# Side-chain substitutions in a minibinder against an anti-sigma factor antagonist

The target, an anti-sigma factor antagonist from Pseudonocardiaceae: MAEPMGQPSPILDINVTRTGDVLAVAVTGELDIDTVPEVRAAISSGLSDPTSALVLDLSEIGFFSSAGLSLLLETRGRVGTLAIVATQRAVLRPIQLTSIAPLLNVFGSVDGALASIPSVQGAGQPK

The starting design, a 64-residue minibinder: SRPIRKIIEILKTLAIPWDAYPKWLRRNNVGGAVEKNEEFQEKLLKSVAPEIKRLVEQQHALEA

Predicted structure:
Amino acid sequence: MAEPMGQPSPILDINVTRTGDVLAVAVTGELDIDTVPEVRAAISSGLSDPTSALVLDLSEIGFFSSAGLSLLLETRGRVGTLAIVATQRAVLRPIQLTSIAPLLNVFGSVDGALASIPSVQGAGQPK
Amino acid sequence: SRPIRKIIEILKTLAIPWDAYPKWLRRNNVGGAVEKNEEFQEKLLKSVAPEIKRLVEQQHALEA
Repeated sequence: MAEPMGQPSPILDINVTRTGDVLAVAVTGELDIDTVPEVRAAISSGLSDPTSALVLDLSEIGFFSSAGLSLLLETRGRVGTLAIVATQRAVLRPIQLTSIAPLLNVFGSVDGALASIPSVQGAGQPK
Repeated sequence: SRPIRKIIEILKTLAIPWDAYPKWLRRNNVGGAVEKNEEFQEKLLKSVAPEIKRLVEQQHALEA
């Protein structure tokens, strides 16, 4: 059993869902050096099942640090396809300023991200 | 890959000064802290951006 919390709860909410081999992780609040470990743990837990793609929905993140950027690149190496949903300047601007955007697949909506994911059923499969 | 691991290390190191900015100041926008924090963040990112850009280019060359 986890030790009872002795500190304020972090400003973070994580929602994990799965449809087949597509894992979706939606994160609300702040993504920084204090909260990244919990998000990494949630992703790792979800990846314990076979996963071809991860949709990481950051559309509700209002504060995003370079720890968040490092998480994106770490996660990129852990799945075959990583799709990132980001709409707020807090997330988009660091991605742009560091020039890491070419390493990522960034979408304006979950629907757009899902449409980009290859599937064995063939509909919308890129090659 | 080696370029991506190097970028990750740079970004993790940068997170230390990034996260040192007082959170209560920015959460409550005391004295314009939101704008000041954004300026600070951009300064930090710009200090490492040339090295990161070079590493991104190296990564693309490997994937080409």

All structures and outcomes here came from computational prediction, and none was measured at the bench.

The target's site had an acidic loop carrying E30, D32 and D34, a central stretch running from F63 to E74, and a hydrophobic patch of P94, L97, I100 and L103 bordered by R93. The binder's first helix lay along the loop and the central stretch, while its second covered the patch.

## 1. W to I at position 18

We began with W to I at position 18, and predicted binding was greatly improved. The tryptophan, in the first helix, had rested against the target's S65, S66 and P94, whereas isoleucine only grazed F63, S65 and S66.

The gains appeared in the binder's second helix: N37 and E38 reached target F63, and Q41 hydrogen-bonded to the backbone of target F64. The bulky indole had plausibly held that helix away. This variant became the running best.

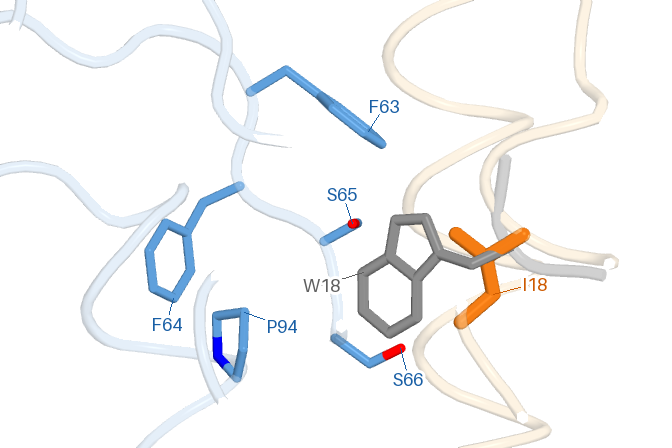
W to I at position 18 near target F63, S65, S66 and P94, with the old side chain gray, the new one orange and target residues blue. These views use one predicted model apiece and draw its polar contacts as dashes; only those that persist from model to model count as bonds in the text.

## 2. I to R at position 16, E to A at position 42

Pairing I to R at position 16 with E to A at position 42 was predicted to impair binding. Alanine gave up the glutamate's salt bridge to target R93 and most of its contact with L97. Arginine lost the isoleucine's faint touch on target I33. The missing bridge was a reasonable suspect, although neither substitution was tested alone.

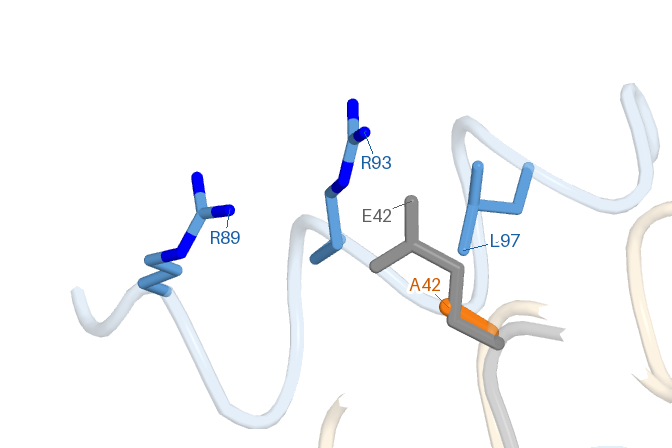
E to A at position 42, with target R89, R93 and L97.

## 3. L to M at position 14

With L to M at position 14, predicted binding was unchanged. Both side chains merely brushed target S66, so the more flexible methionine apparently had little to grip. Leucine stayed.

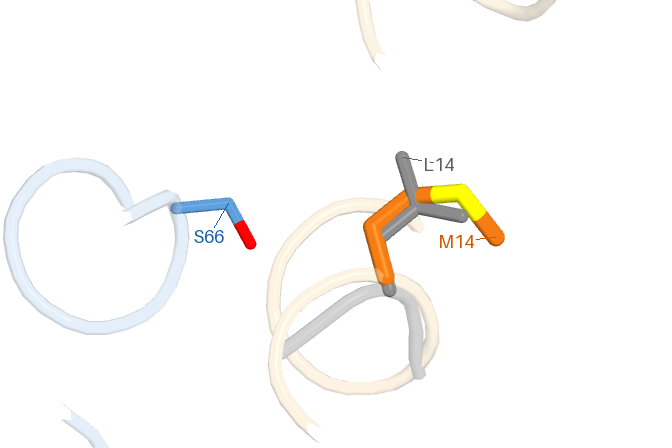
L to M at position 14, beside target S66.

## 4. D to K at position 19

The variant with D to K at position 19 was expected to be a weaker binder. Charge alone would have suggested otherwise, since the aspartate sat near the target's acidic D32. But it also hydrogen-bonded to target S65 and the backbone of I33. Lysine made neither bond and only skimmed target D32, D34 and F63. Those short polar contacts seemed to matter more than a complementary charge.

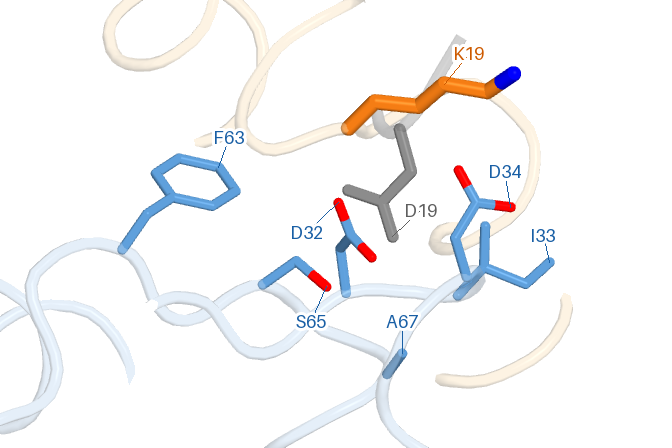
D to K at position 19, among target D32, I33, D34 and S65.

## 5. I to F at position 16, L to T at position 45

Predicted binding was sharply reduced by I to F at position 16 together with L to T at position 45. Phenylalanine made fuller contact with target I33. In the second helix, however, leucine had spanned target L69, P94, L97 and T98, and threonine reached only L97 and T98. A small polar residue probably suited this hydrophobic surface poorly, though the pairing left the cause uncertain.

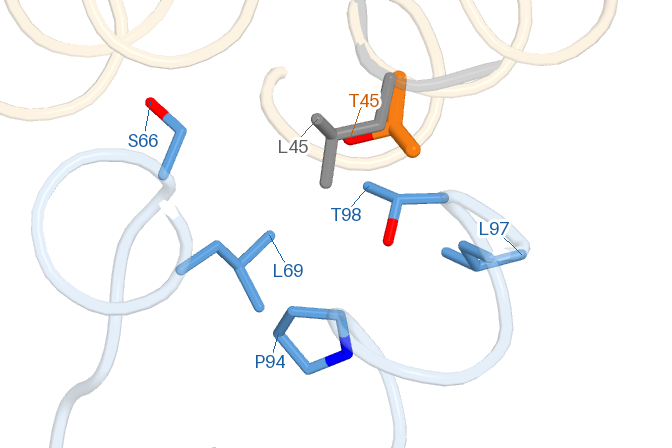
L to T at position 45, facing target L69, P94, L97 and T98.

## 6. E to D at position 42

Shortening an acid, E to D at position 42, left predicted binding about the same. Aspartate preserved the salt bridge to target R93 and the contact with L97, suggesting that either length could serve. The running best kept glutamate.

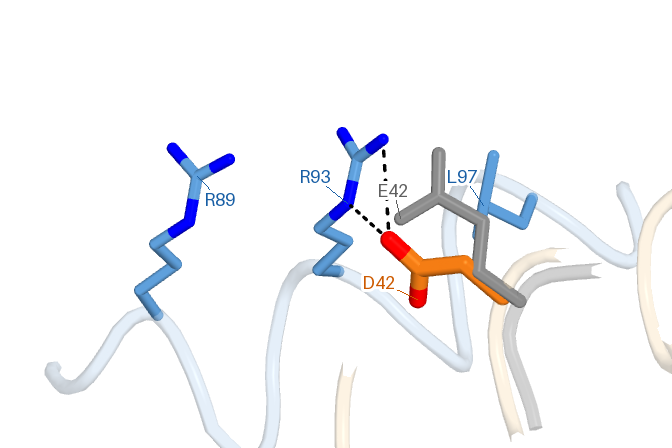
E to D at position 42, near target R89, R93 and L97.

## 7. K to T at position 12

Next came K to T at position 12, which was predicted to bind about equally well. Lysine had formed a salt bridge with target E74 while lying close to the like-charged R40. Threonine shed both interactions and hydrogen-bonded to target S70. The gains and losses may have cancelled, and lysine was retained.

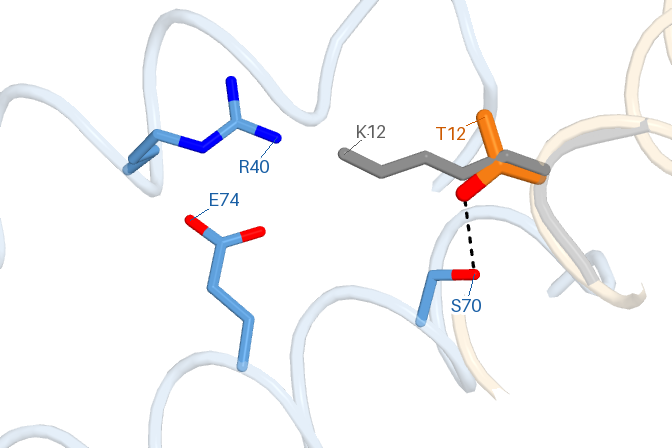
K to T at position 12, with target R40, S70 and E74.

## 8. K to H at position 23, N to W at position 37

Combining K to H at position 23 with N to W at position 37 made no real difference to predicted binding. Histidine replaced a salt bridge to target D34 with hydrogen bonds to D32 and D34. Tryptophan extended the asparagine's contact from target F63 to F64 and S65, while binder E38 lost touch with F63. Neither substitution was carried forward.

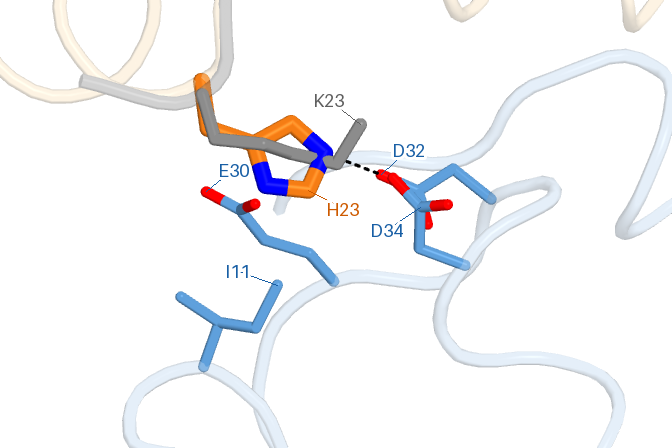
K to H at position 23, beside target E30, D32 and D34.

## 9. D to L at position 19, R to P at position 26

A variant carrying D to L at position 19 and R to P at position 26 was predicted to bind worse. Leucine lay against target I33 and D34 but could not supply the aspartate's hydrogen bonds. Proline surrendered the arginine's salt bridges to target E30 and D32 and its contact with F63, and may also have strained the helix. Either substitution could have been responsible.

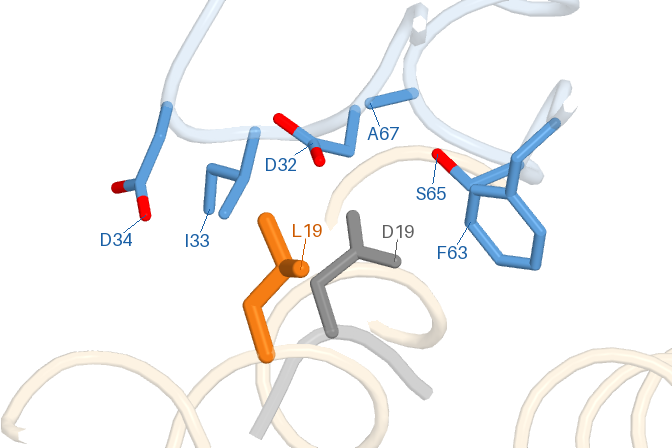
D to L at position 19, with target D32, I33, D34 and S65.

## 10. K to E at position 46

Reversing a charge, K to E at position 46, left predicted binding unchanged. Both residues touched target L97, and glutamate removed a positive charge from beside target R93. Any benefit may have been offset as binder L45 lost contact with L97. The running best stood.

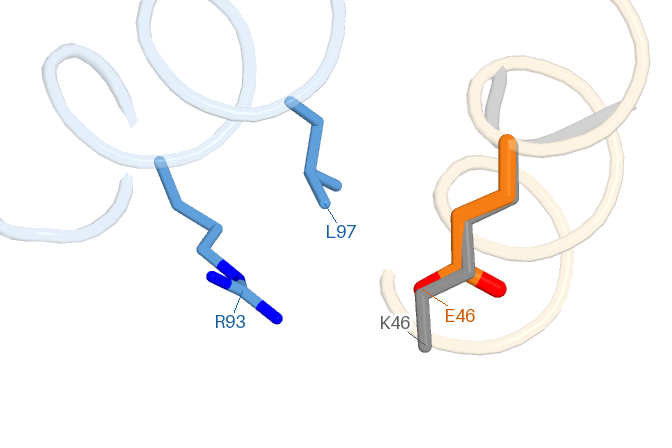
K to E at position 46, near target R93 and L97.

## 11. D to P at position 19, H to L at position 60

Together, D to P at position 19 and H to L at position 60 reduced predicted binding. Proline held none of the aspartate's contacts, and binder Q41 lost its hydrogen bond to target F64. Leucine kept the histidine's contact with target P102 and added L103. Proline, which lacks the amide hydrogen a helix uses, was the likelier cause, but it was not isolated.

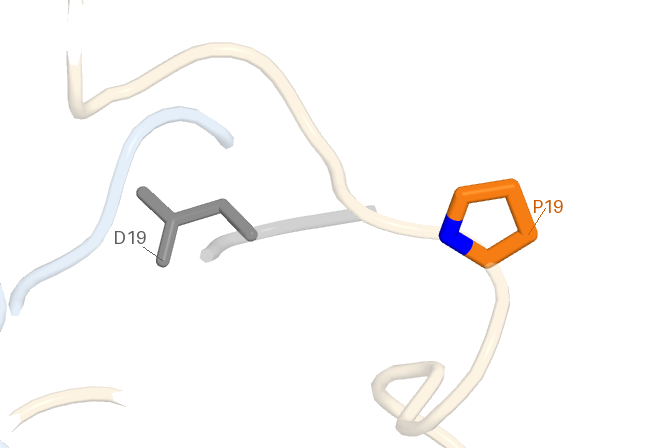
D to P at position 19, with the old binder superimposed on the new pose.

## 12. R to V at position 27

On its own, R to V at position 27 gave what was expected to be a weaker binder. Arginine had leaned on target I11, while valine found no stable partner. Next door, binder R26 lost its hold on target D32 and F63. The long arginine may have helped seat this end of the helix, a job for which short, branched valine was poorly suited.

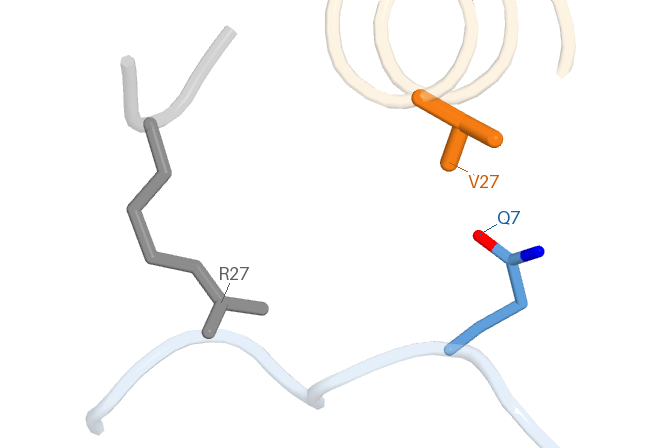
R to V at position 27, with target Q7 and the old binder overlaid on the new pose.

## 13. I to Y at position 7, K to F at position 46

Two aromatic substitutions, I to Y at position 7 and K to F at position 46, were predicted to impair binding severely. Tyrosine kept the contact with target L73 and added hydrogen bonds to T98, while phenylalanine lost the lysine's contact with target L97. Farther away, binder R26 lost its salt bridges to target E30 and D32. That hinted at a shift in how the binder sat, which could not be assigned to either substitution.

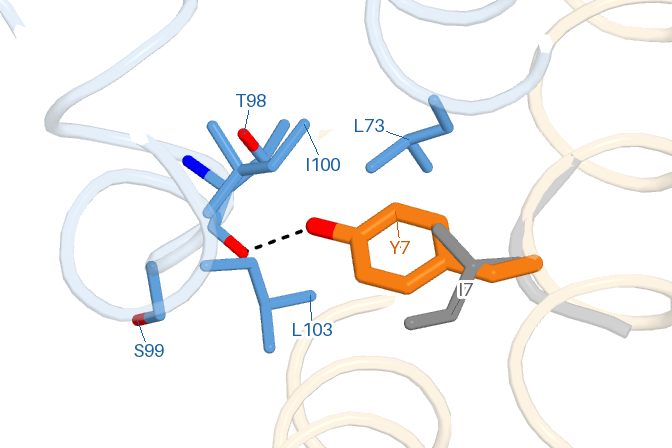
I to Y at position 7, among target L73, T98, I100 and L103.

## 14. D to H at position 19, P to R at position 22

With D to H at position 19 and P to R at position 22, predicted binding was improved. Histidine gave up the aspartate's hydrogen bonds but made its own to target D32, fitting against I33 and D34 without a repelling charge. Where proline had made no lasting contact, arginine formed salt bridges to target E30 and D32 and lay against F63.

Binder R26 meanwhile let go of target D32 and F63, and binder K23 lost its bridge to D34. Better charge matching and a more regular helix could both have helped, and the credit could not be divided. This variant became the running best.

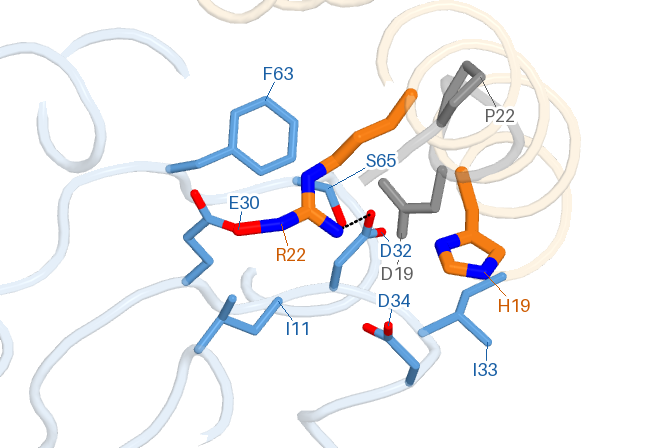
D to H at position 19 and P to R at position 22, with target E30, D32, I33, D34 and F63.

## 15. E to G at position 63

Near the binder's C-terminus, E to G at position 63 had no appreciable effect on predicted binding. The salt bridge to target R76 disappeared, while binder E42 gained one to target R89. The terminal bridge was perhaps worth little, or the new one compensated. Glutamate stayed.

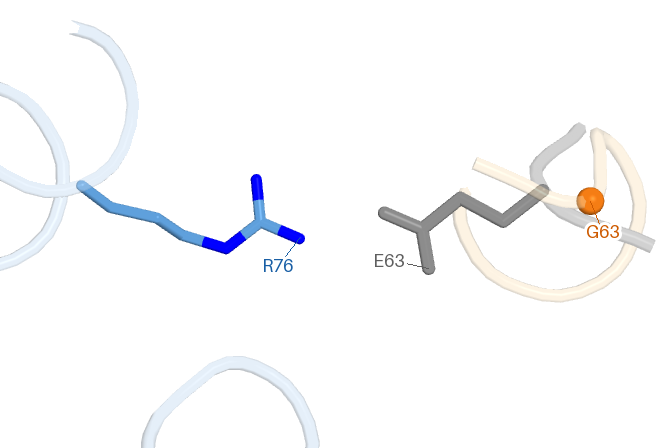
E to G at position 63, beside target R76.

## 16. I to V at position 16

Predicted binding held steady after I to V at position 16. Each residue made only glancing contact with target I33, so trimming a carbon probably altered little. The substitution was not kept.

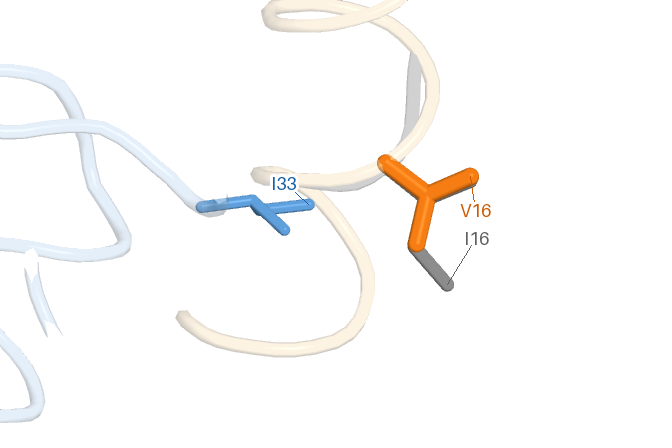
I to V at position 16, next to target I33.

## What the predictions favored

The best design overall carried W to I at position 18, D to H at position 19 and P to R at position 22, and was expected to be a far stronger binder than the start.

Its sequence: SRPIRKIIEILKTLAIPIHAYRKWLRRNNVGGAVEKNEEFQEKLLKSVAPEIKRLVEQQHALEA

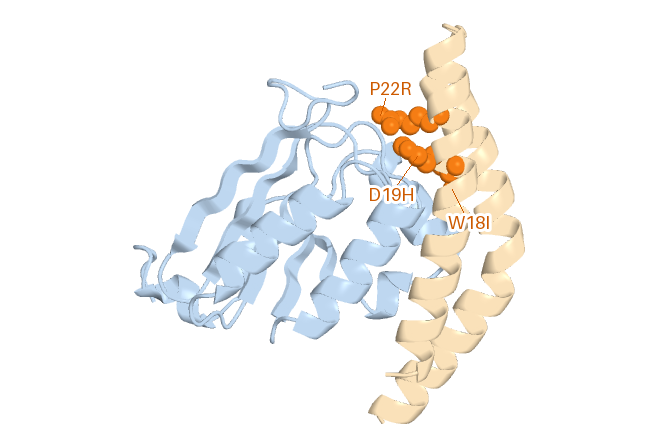
The final complex, with the target pale blue, the binder pale orange and side chains differing from the start as orange spheres.

Near the target's F63 to S66, the predictions favored isoleucine over bulky tryptophan at binder position 18, apparently letting the second helix close in. At the acidic loop, they favored a hydrogen-bonding side chain at position 19, best as histidine paired with arginine at 22, with binder R26 and R27 retained.

Across the hydrophobic patch, the preferred designs kept leucine at position 45 and an acid of either length at 42, facing target R93. Binder I8, L11, A15, I52 and V56 also supplied nonpolar contacts but were never varied. Positions 12, 14, 16, 46 and 63 tolerated the single substitutions tried.

The predictions argued against lysine at 19 and valine at 27. With less certainty, because these came in pairs, they also disfavored prolines facing the acidic loop, removal of the acid at 42, a small polar residue at 45, and aromatics at 7 and 46.